Side-chain changes in a nanobody designed against a phage head-tail adapter protein

The target was a phage head-tail adapter protein from Hyphomicrobiales.

Target sequence: MRAGAKSLHPGRLTKVVTLERAATAPSGDTVWTADGTLRAGIEPVGAGERELAGHVEGTATHRILLNGRAAVTSRDRLVLGDRRFRILAAYDPDETGRWLVCLVEEASR

Starting nanobody (both chains numbered sequentially): QVQLQESGGGLVQAGGSLRLSCAASGSTSGIKSMGWYRQAPGKQREFVAISVGGIRLYAGSVKGRFTISRDNAKNTVYLQMNSLEPEDTAVYYCNVKVNKQEYWGQGTQVTVSA

Predicted structure:
Amino acid sequence: MRAGAKSLHPGRLTKVVTLERAATAPSGDTVWTADGTLRAGIEPVGAGERELAGHVEGTATHRILLNGRAAVTSRDRLVLGDRRFRILAAYDPDETGRWLVCLVEEASR
Amino acid sequence: QVQLQESGGGLVQAGGSLRLSCAASGSTSGIKSMGWYRQAPGKQREFVAISVGGIRLYAGSVKGRFTISRDNAKNTVYLQMNSLEPEDTAVYYCNVKVNKQEYWGQGTQVTVSA
């Protein structure tokens, strides 16, 4: 299945996730600070996404579709309620700059 | 057999830019993917970017700063590296997949000074 063309529209962004930035406390512990919310489409990875993920470290569990202007980095995570998603890799699904797909790993616990 | 020739590495100050090139020659019919990995001293080789099936996939740490592009007529892949940081210092390796075979370049050193 060709990535993205028939499935790229704002109606797919049915969830609101919190963008959290990592910071280091004086104790040396990681502290997560919310830095806004993003509308997101969250779907389990299929066979095609698992093949792409074979090029990266980690185990992709989901793909998260975001607005192309979303400024996420590998130090950030996306949060939906109690669910935490680590960002493994990203791509522009139709090369228009309007969309960003993140391949993510959900924390197992 | 496929031979890979990388170029474009060097020493640059933080905030600077470099453009890496990798040209594939030999039995290059059916190239599936072309991309870049890197390895810093004492660390495992890590994914940077790959062009496969019309998709340009990036590691999160380089997304927005690095751009992969490909000239299919020349069987050449490029990596434009902007806003370089000292953490980007590594040997960068070209990687090409043709049929069921994977090929690696010999690597080009990129050094980013503070």
């Amino acid at each position: 299945m060709r990535a993205g063309a028939k499935s790229l529209h704002p109606g797919r962004l049915t969830k609101v996730v919190t963008l959290e930035r990592a910071a280091t406390a004086p104790s040396g512990d990681t502290v997560w600070t919310a830095d806004g919310t993003l509308r997101a489409g969250i779907e389990p990875v299929g066979a095609g996404e698992r093949e792409l993920a074979g090029h990266v470290e980690g185990t992709a569990t989901h793909r998260i579709l975001l607005n192309g202007r979303a400024a996420v980095t590998s130090r950030d995570r996306l949060v939906l309620g109690d669910r935490r998603f680590r960002i493994l890799a990203a791509y522009d699904p139709d090369e228009t700059g309007r969309w960003l797909v993140c391949l993510v790993e959900e924390a197992s616990r | 057999q496929v031979q890979l020739q990388e170029s474009g590495g060097g020493l640059v100050q933080a905030g600077g830019s470099l453009r890496l090139s990798c040209a594939a020659s030999g039995s290059t019919s059916g190239i599936k993917s072309m991309g870049w990995y890197r390895q810093a001293p004492g660390k495992q080789r890590e994914f940077v970017a790959i062009s496969v099936g019309g998709i340009r996939l990036y590691a999160g740490s380089v997304k927005g700063r690095f751009t992969i592009s490909r000239d299919n007529a020349k069987n050449t892949v490029y990596l434009q590296m902007n806003s370089l940081e000292p953490e980007d210092t590594a040997v960068y390796y070209c990687n090409v997949k043709v049929n069921k075979q994977e090929y690696w370049g010999q690597g080009t050193q990129v050094t980013v000074s503070a």

All structures and binding outcomes were computed by a predictive model, and none was measured experimentally.

Round 1 applied R56Y+Y58N to CDR2 of the starting nanobody, the initial working design. Binder R56 had grazed target A90, Y91, D92 and E95, and Y58 had formed a backbone hydrogen bond with A90. The predicted effect on binding was a reduction. The variant could not be placed reliably on the target. Asparagine generally favors an extended backbone less than tyrosine does, which may have weakened the pairing with A90.

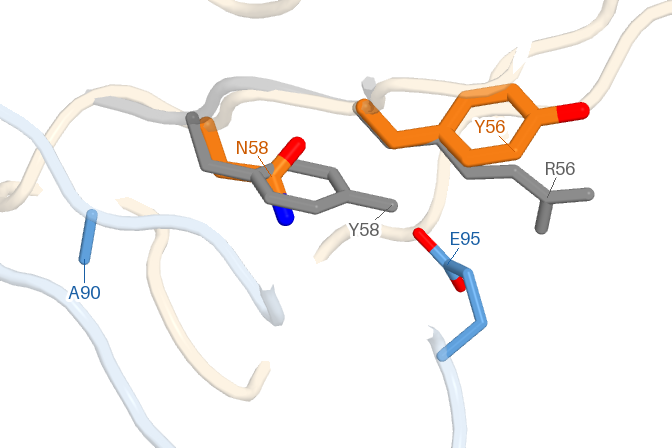
R56Y+Y58N overlaid on the earlier pose near A90 and E95, with old side chains gray, new ones orange and target residues blue. These views use one predicted model apiece and draw its polar contacts as dashes; some don't hold up in repeat predictions, and the text doesn't count them.

Round 2 tested S33G+G54K+R56K. Binder S33, in CDR1, had no steady contact, while G54 and R56 both lay at the edge of target E95. Recognition of the target was expected to deteriorate. No dependable pose emerged, so there was no evidence that either lysine paired with the glutamate. Replacing G54 may have strained the CDR2 turn.

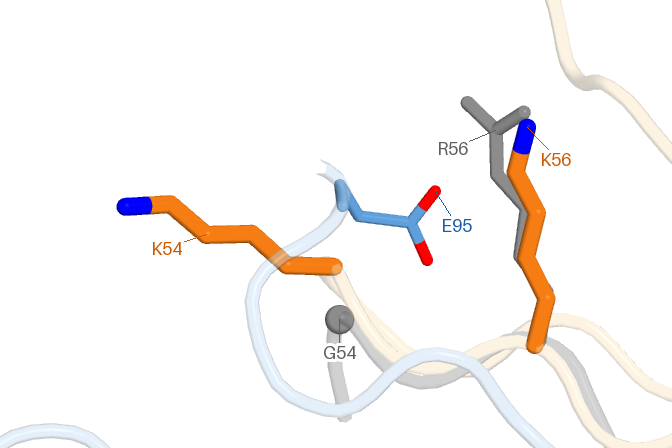
G54K and R56K overlaid on the earlier pose near target E95.

Round 3 tested I55Y+L57M. Both original residues had packed against target L52 and Y91, and L57 also reached A89. With these changes, the model suggested, the binder would bind less avidly. Its position was uncertain, perhaps because a bulky ring and a flexible chain fitted this hydrophobic patch less well than the branched pair.

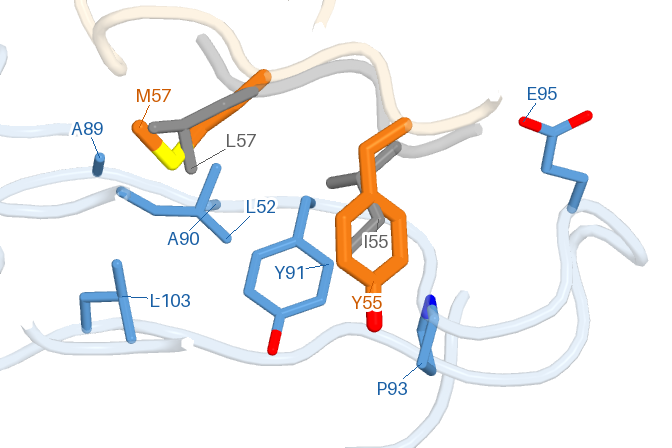
I55Y+L57M among target residues including L52, A89 and Y91.

Round 4 combined L57M+A59Q, altering the same leucine and a CDR2 alanine that had only brushed target L88 and A89. When these were introduced, predicted binding held roughly steady. The pose was unreliable, however, so this was weak evidence that methionine was tolerated. The starting design was retained.

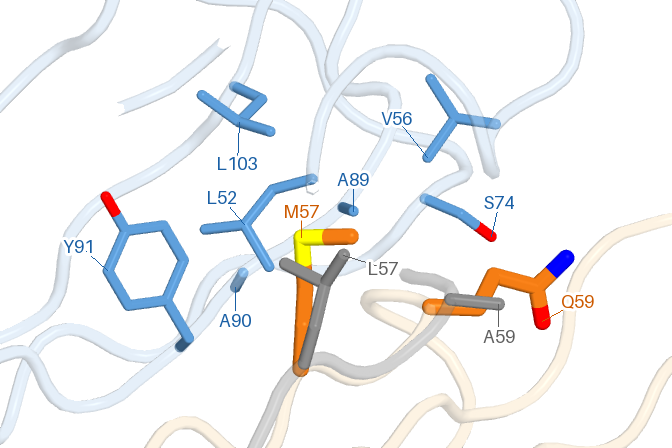
L57M+A59Q with target residues including L52, S74, A89 and Y91.

Round 5 concerned R56Y+K97I. Binder R56 lay loosely beside target E95, and K97, in CDR3, had packed against target H55. The pair hurt predicted binding, and no clear pose was found. Both changes removed a positive charge facing a site with several acidic residues, which may have contributed.

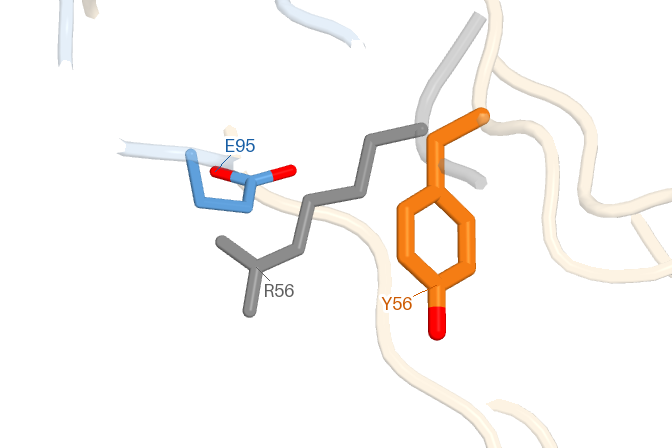
R56Y beside target E95.

Round 6 introduced I50T+R56H+Y58I, all in CDR2. Binder I50 had packed against target H55, R56 had skirted the stretch from A90 to E95, and Y58 had bonded to A90 through its backbone. Predicted affinity rose sharply, and the variant became the working design. T50 still packed against H55 and H56 remained peripheral, while I58 kept the backbone bond and added packing against A90. In the framework, G60 gained a backbone hydrogen bond with target L88, and K63 bonded to the backbone of V72 and packed against T73. Isoleucine favors extended conformations and may have helped the binder lie along the target strand, although no change could be credited individually.

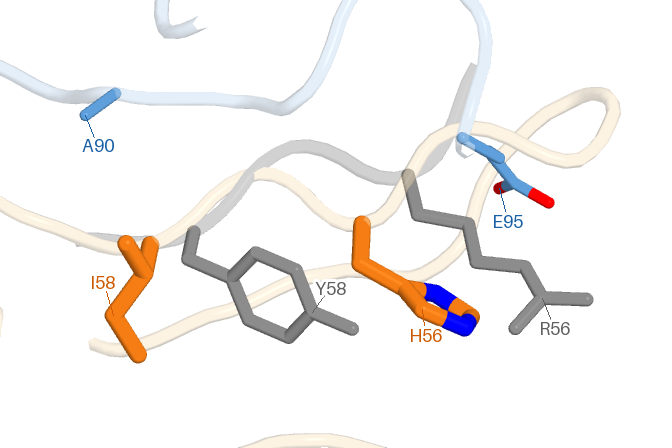
R56H and Y58I beside target A90 and E95.

Round 7 tested S29F+T50I+I58Y, altering a CDR1 serine without steady contacts and reverting the residues that packed against target H55 and A90. Judged against the working design, the computed effect on binding was a large reduction. The pose became uncertain. This suggested that H56 alone did not account for the previous gain, though S29F confounded the comparison.

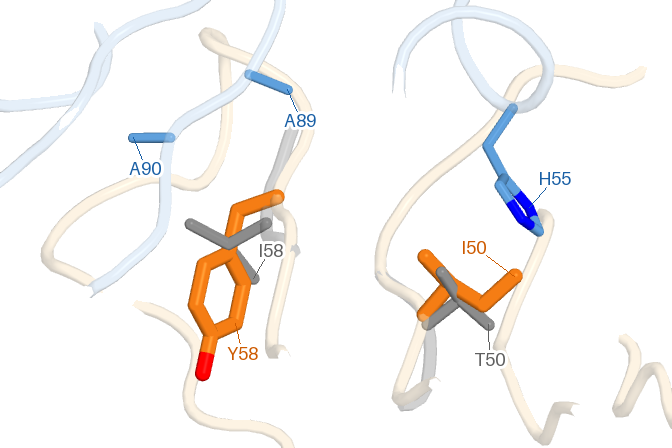
T50I and I58Y overlaid on the earlier pose near target H55, A89 and A90.

Round 8 tested S33L+V52F. Binder S33 had lightly touched target H55, and V52, in CDR2, had grazed the helical residues E51, L52 and H55. Recognition was predicted to deteriorate greatly, and the model found no convincing placement. Two much larger side chains may have crowded the target helix.

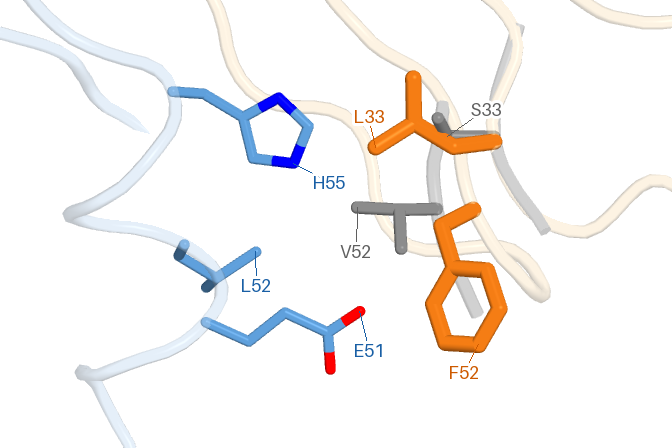
S33L+V52F overlaid on the earlier pose near target E51, L52 and H55.

Round 9 paired S33I+I58L, replacing the serine near target H55 and the isoleucine that bonded to and packed against A90. The variant was expected to bind far less avidly. It had no reliable pose. Added bulk at position 33 may again have interfered, or leucine, which branches farther from the backbone, may have suited the strand pairing less well.

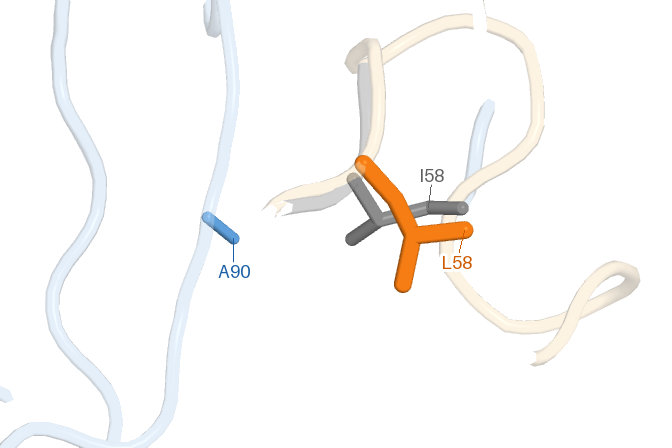
I58L overlaid on the earlier pose beside target A90.

Round 10 applied T50S+I55L. Binder T50 had rested against target H55, and I55 against L52 and Y91. On their introduction, modelled binding declined steeply and the pose was no longer well defined. Both changes were conservative, but each removed a branch next to the backbone, suggesting that exact shape mattered at one or both sites.

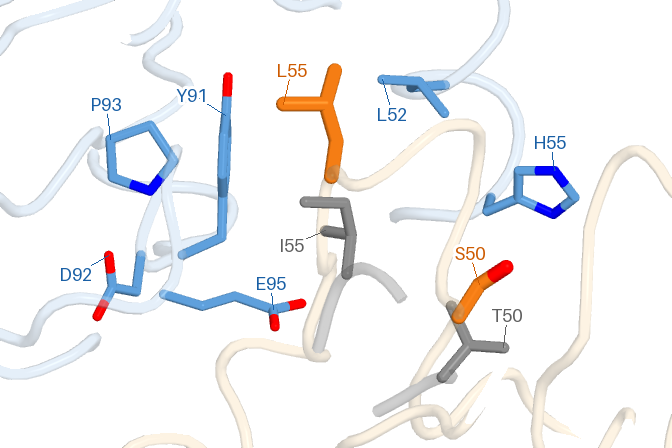
T50S+I55L with target residues including L52, H55 and Y91.

Round 11 concerned V52L+I58P. Binder V52 had sat loosely against the target helix, and I58 had paired with A90. These changes severely hurt predicted binding and left no trustworthy pose. Proline lacks the amide hydrogen used in strand pairing and probably disrupted the link to A90, so the effect of leucine at 52 remained unclear.

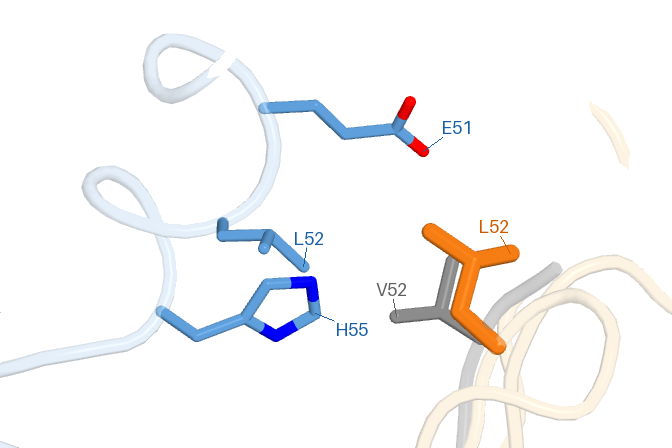
V52L overlaid on the earlier pose near target E51, L52 and H55.

Round 12 tested S33F+T50P+L57R. Binder S33 and T50 had bordered target H55, and L57 had packed against L52, A89 and Y91. Computed affinity fell heavily, and the binder could not be positioned with confidence. Each change was a plausible cause, since they put a ring near the target helix, a proline in a binder strand and a charge on a hydrophobic patch.

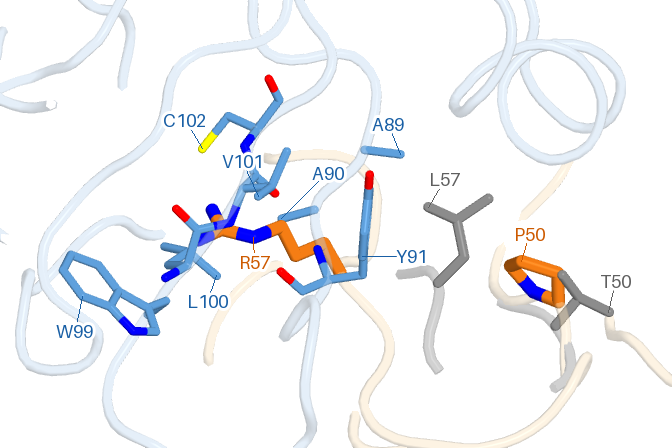
T50P and L57R overlaid on the earlier pose near target residues including A89, A90, Y91 and L100.

Round 13 tested I55G+H56R. Binder I55 had packed against target L52 and Y91, while H56 had only skimmed A90, Y91 and E95. The predicted effect on binding was a large reduction, with no settled pose. Glycine removed the hydrophobic side chain entirely and probably loosened the loop, although the restored arginine may also have contributed.

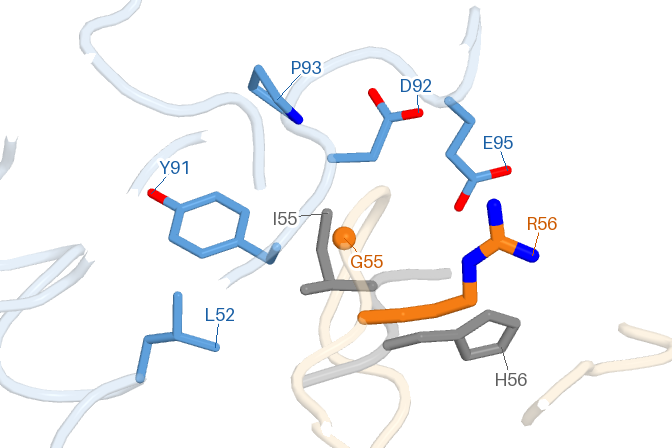
I55G+H56R with target residues including L52, Y91 and E95.

Round 14 introduced V52I+K97R. Binder V52 had made marginal contact with target E51, L52 and H55, and K97 now only grazed H55. Recognition was expected to improve, and the variant became the working design. I52 packed against target L52 and H55, and R97 against H55. Isoleucine kept the branching of valine while adding one carbon, which may have closed a small gap, and the flat guanidinium group of arginine can lie against a histidine ring. Their contributions were not separated.

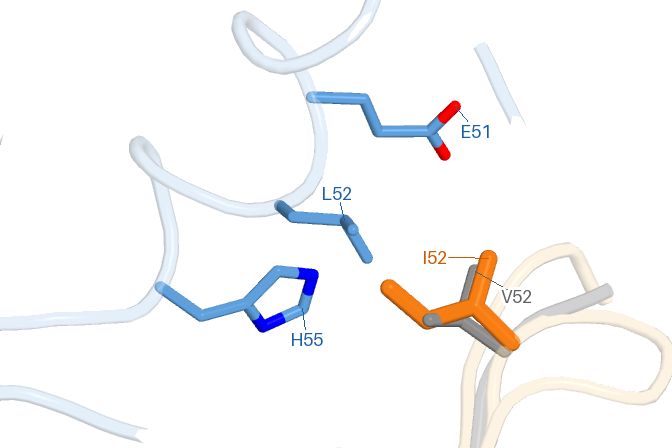
V52I beside target E51, L52 and H55.

Round 15 tested K32Y+I55W+L57M. Binder K32, in CDR1, had lost its starting salt bridge to target E51 and had no steady contact. I55 packed against target L52, Y91 and P93 and made a backbone hydrogen bond to E95, while L57 lay against L52, A89 and Y91. The variant was predicted to bind much less avidly, and its placement was unresolved. Tryptophan may have been too large, echoing round 3, although both variants also carried L57M.

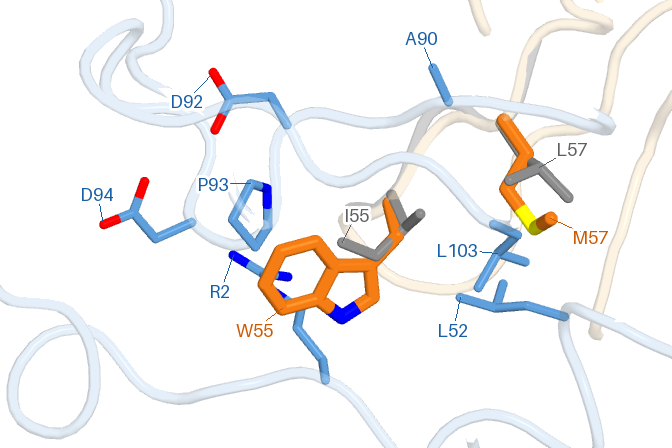
I55W and L57M overlaid on the earlier pose near target residues including L52, A90, D92 and P93.

Round 16 applied L57T+I58L+R97K. Binder L57 had occupied the target's hydrophobic patch, I58 had paired with A90, and R97 had packed against H55. With these changes introduced, predicted binding declined markedly. The binder adopted a different pose, in which T57 packed against target V56 and A89, L58 only brushed H55 and V56, and K97 lay against E95. Shortening residue 57 and reshaping residue 58 may have dislodged CDR2 from the target strand.

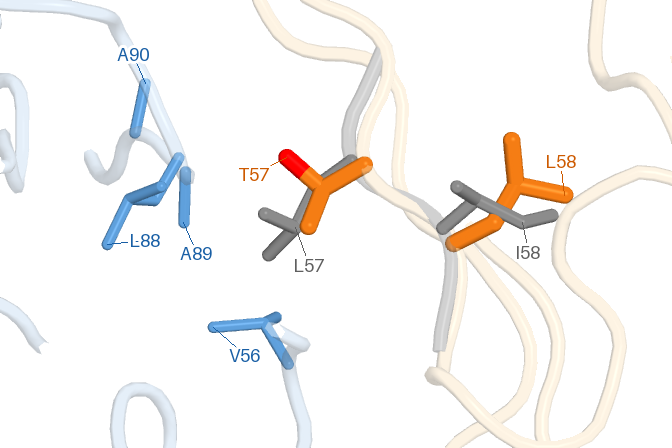
L57T and I58L with target V56, L88, A89 and A90, the earlier binder overlaid on the new pose.

The best design was that of round 14, carrying I50T+V52I+R56H+Y58I+K97R. Its predicted binding was far better than that of the starting nanobody, and its interface was modelled with confidence.

Final sequence: QVQLQESGGGLVQAGGSLRLSCAASGSTSGIKSMGWYRQAPGKQREFVATSIGGIHLIAGSVKGRFTISRDNAKNTVYLQMNSLEPEDTAVYYCNVRVNKQEYWGQGTQVTVSA

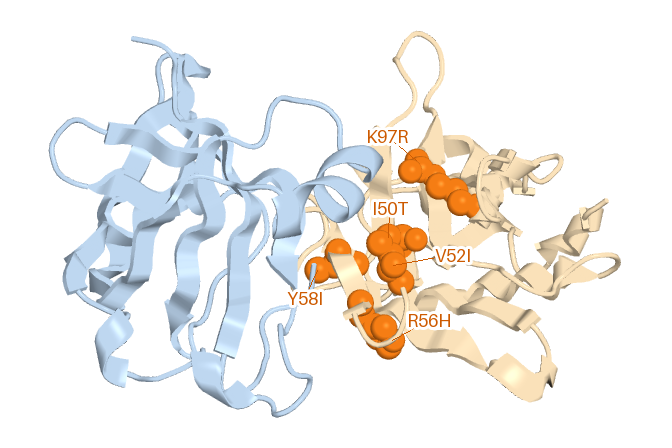
The final complex, with the target pale blue, the binder pale orange and side chains differing from the start as orange spheres.

The predictions favored a binder that surrounded target H55, covered the patch formed by L52, A89 and Y91, and paired with the strand at L88 and A90. Around H55, they favored a small branched threonine at binder position 50, isoleucine at 52 and arginine at 97. The patch was best served by the aliphatic I55 and L57, and the strand by I58 and the backbone of G60. Histidine at 56 was peripheral and of uncertain value. The unchanged framework also contributed: Y37 bonded to the backbone of target H55, F47 packed against H55 and V56, K63 engaged V72 to S74, A90 and L100, and E85 formed a salt bridge with R75.

The predictions disfavored variants with bulky residues at binder position 33, aromatics at 52 or 55, leucine or glycine at 55, polar or charged residues at 57, leucine at 58, and proline at 50 or 58. Because changes were always made in groups, these preferences were inferred from combinations rather than established one residue at a time.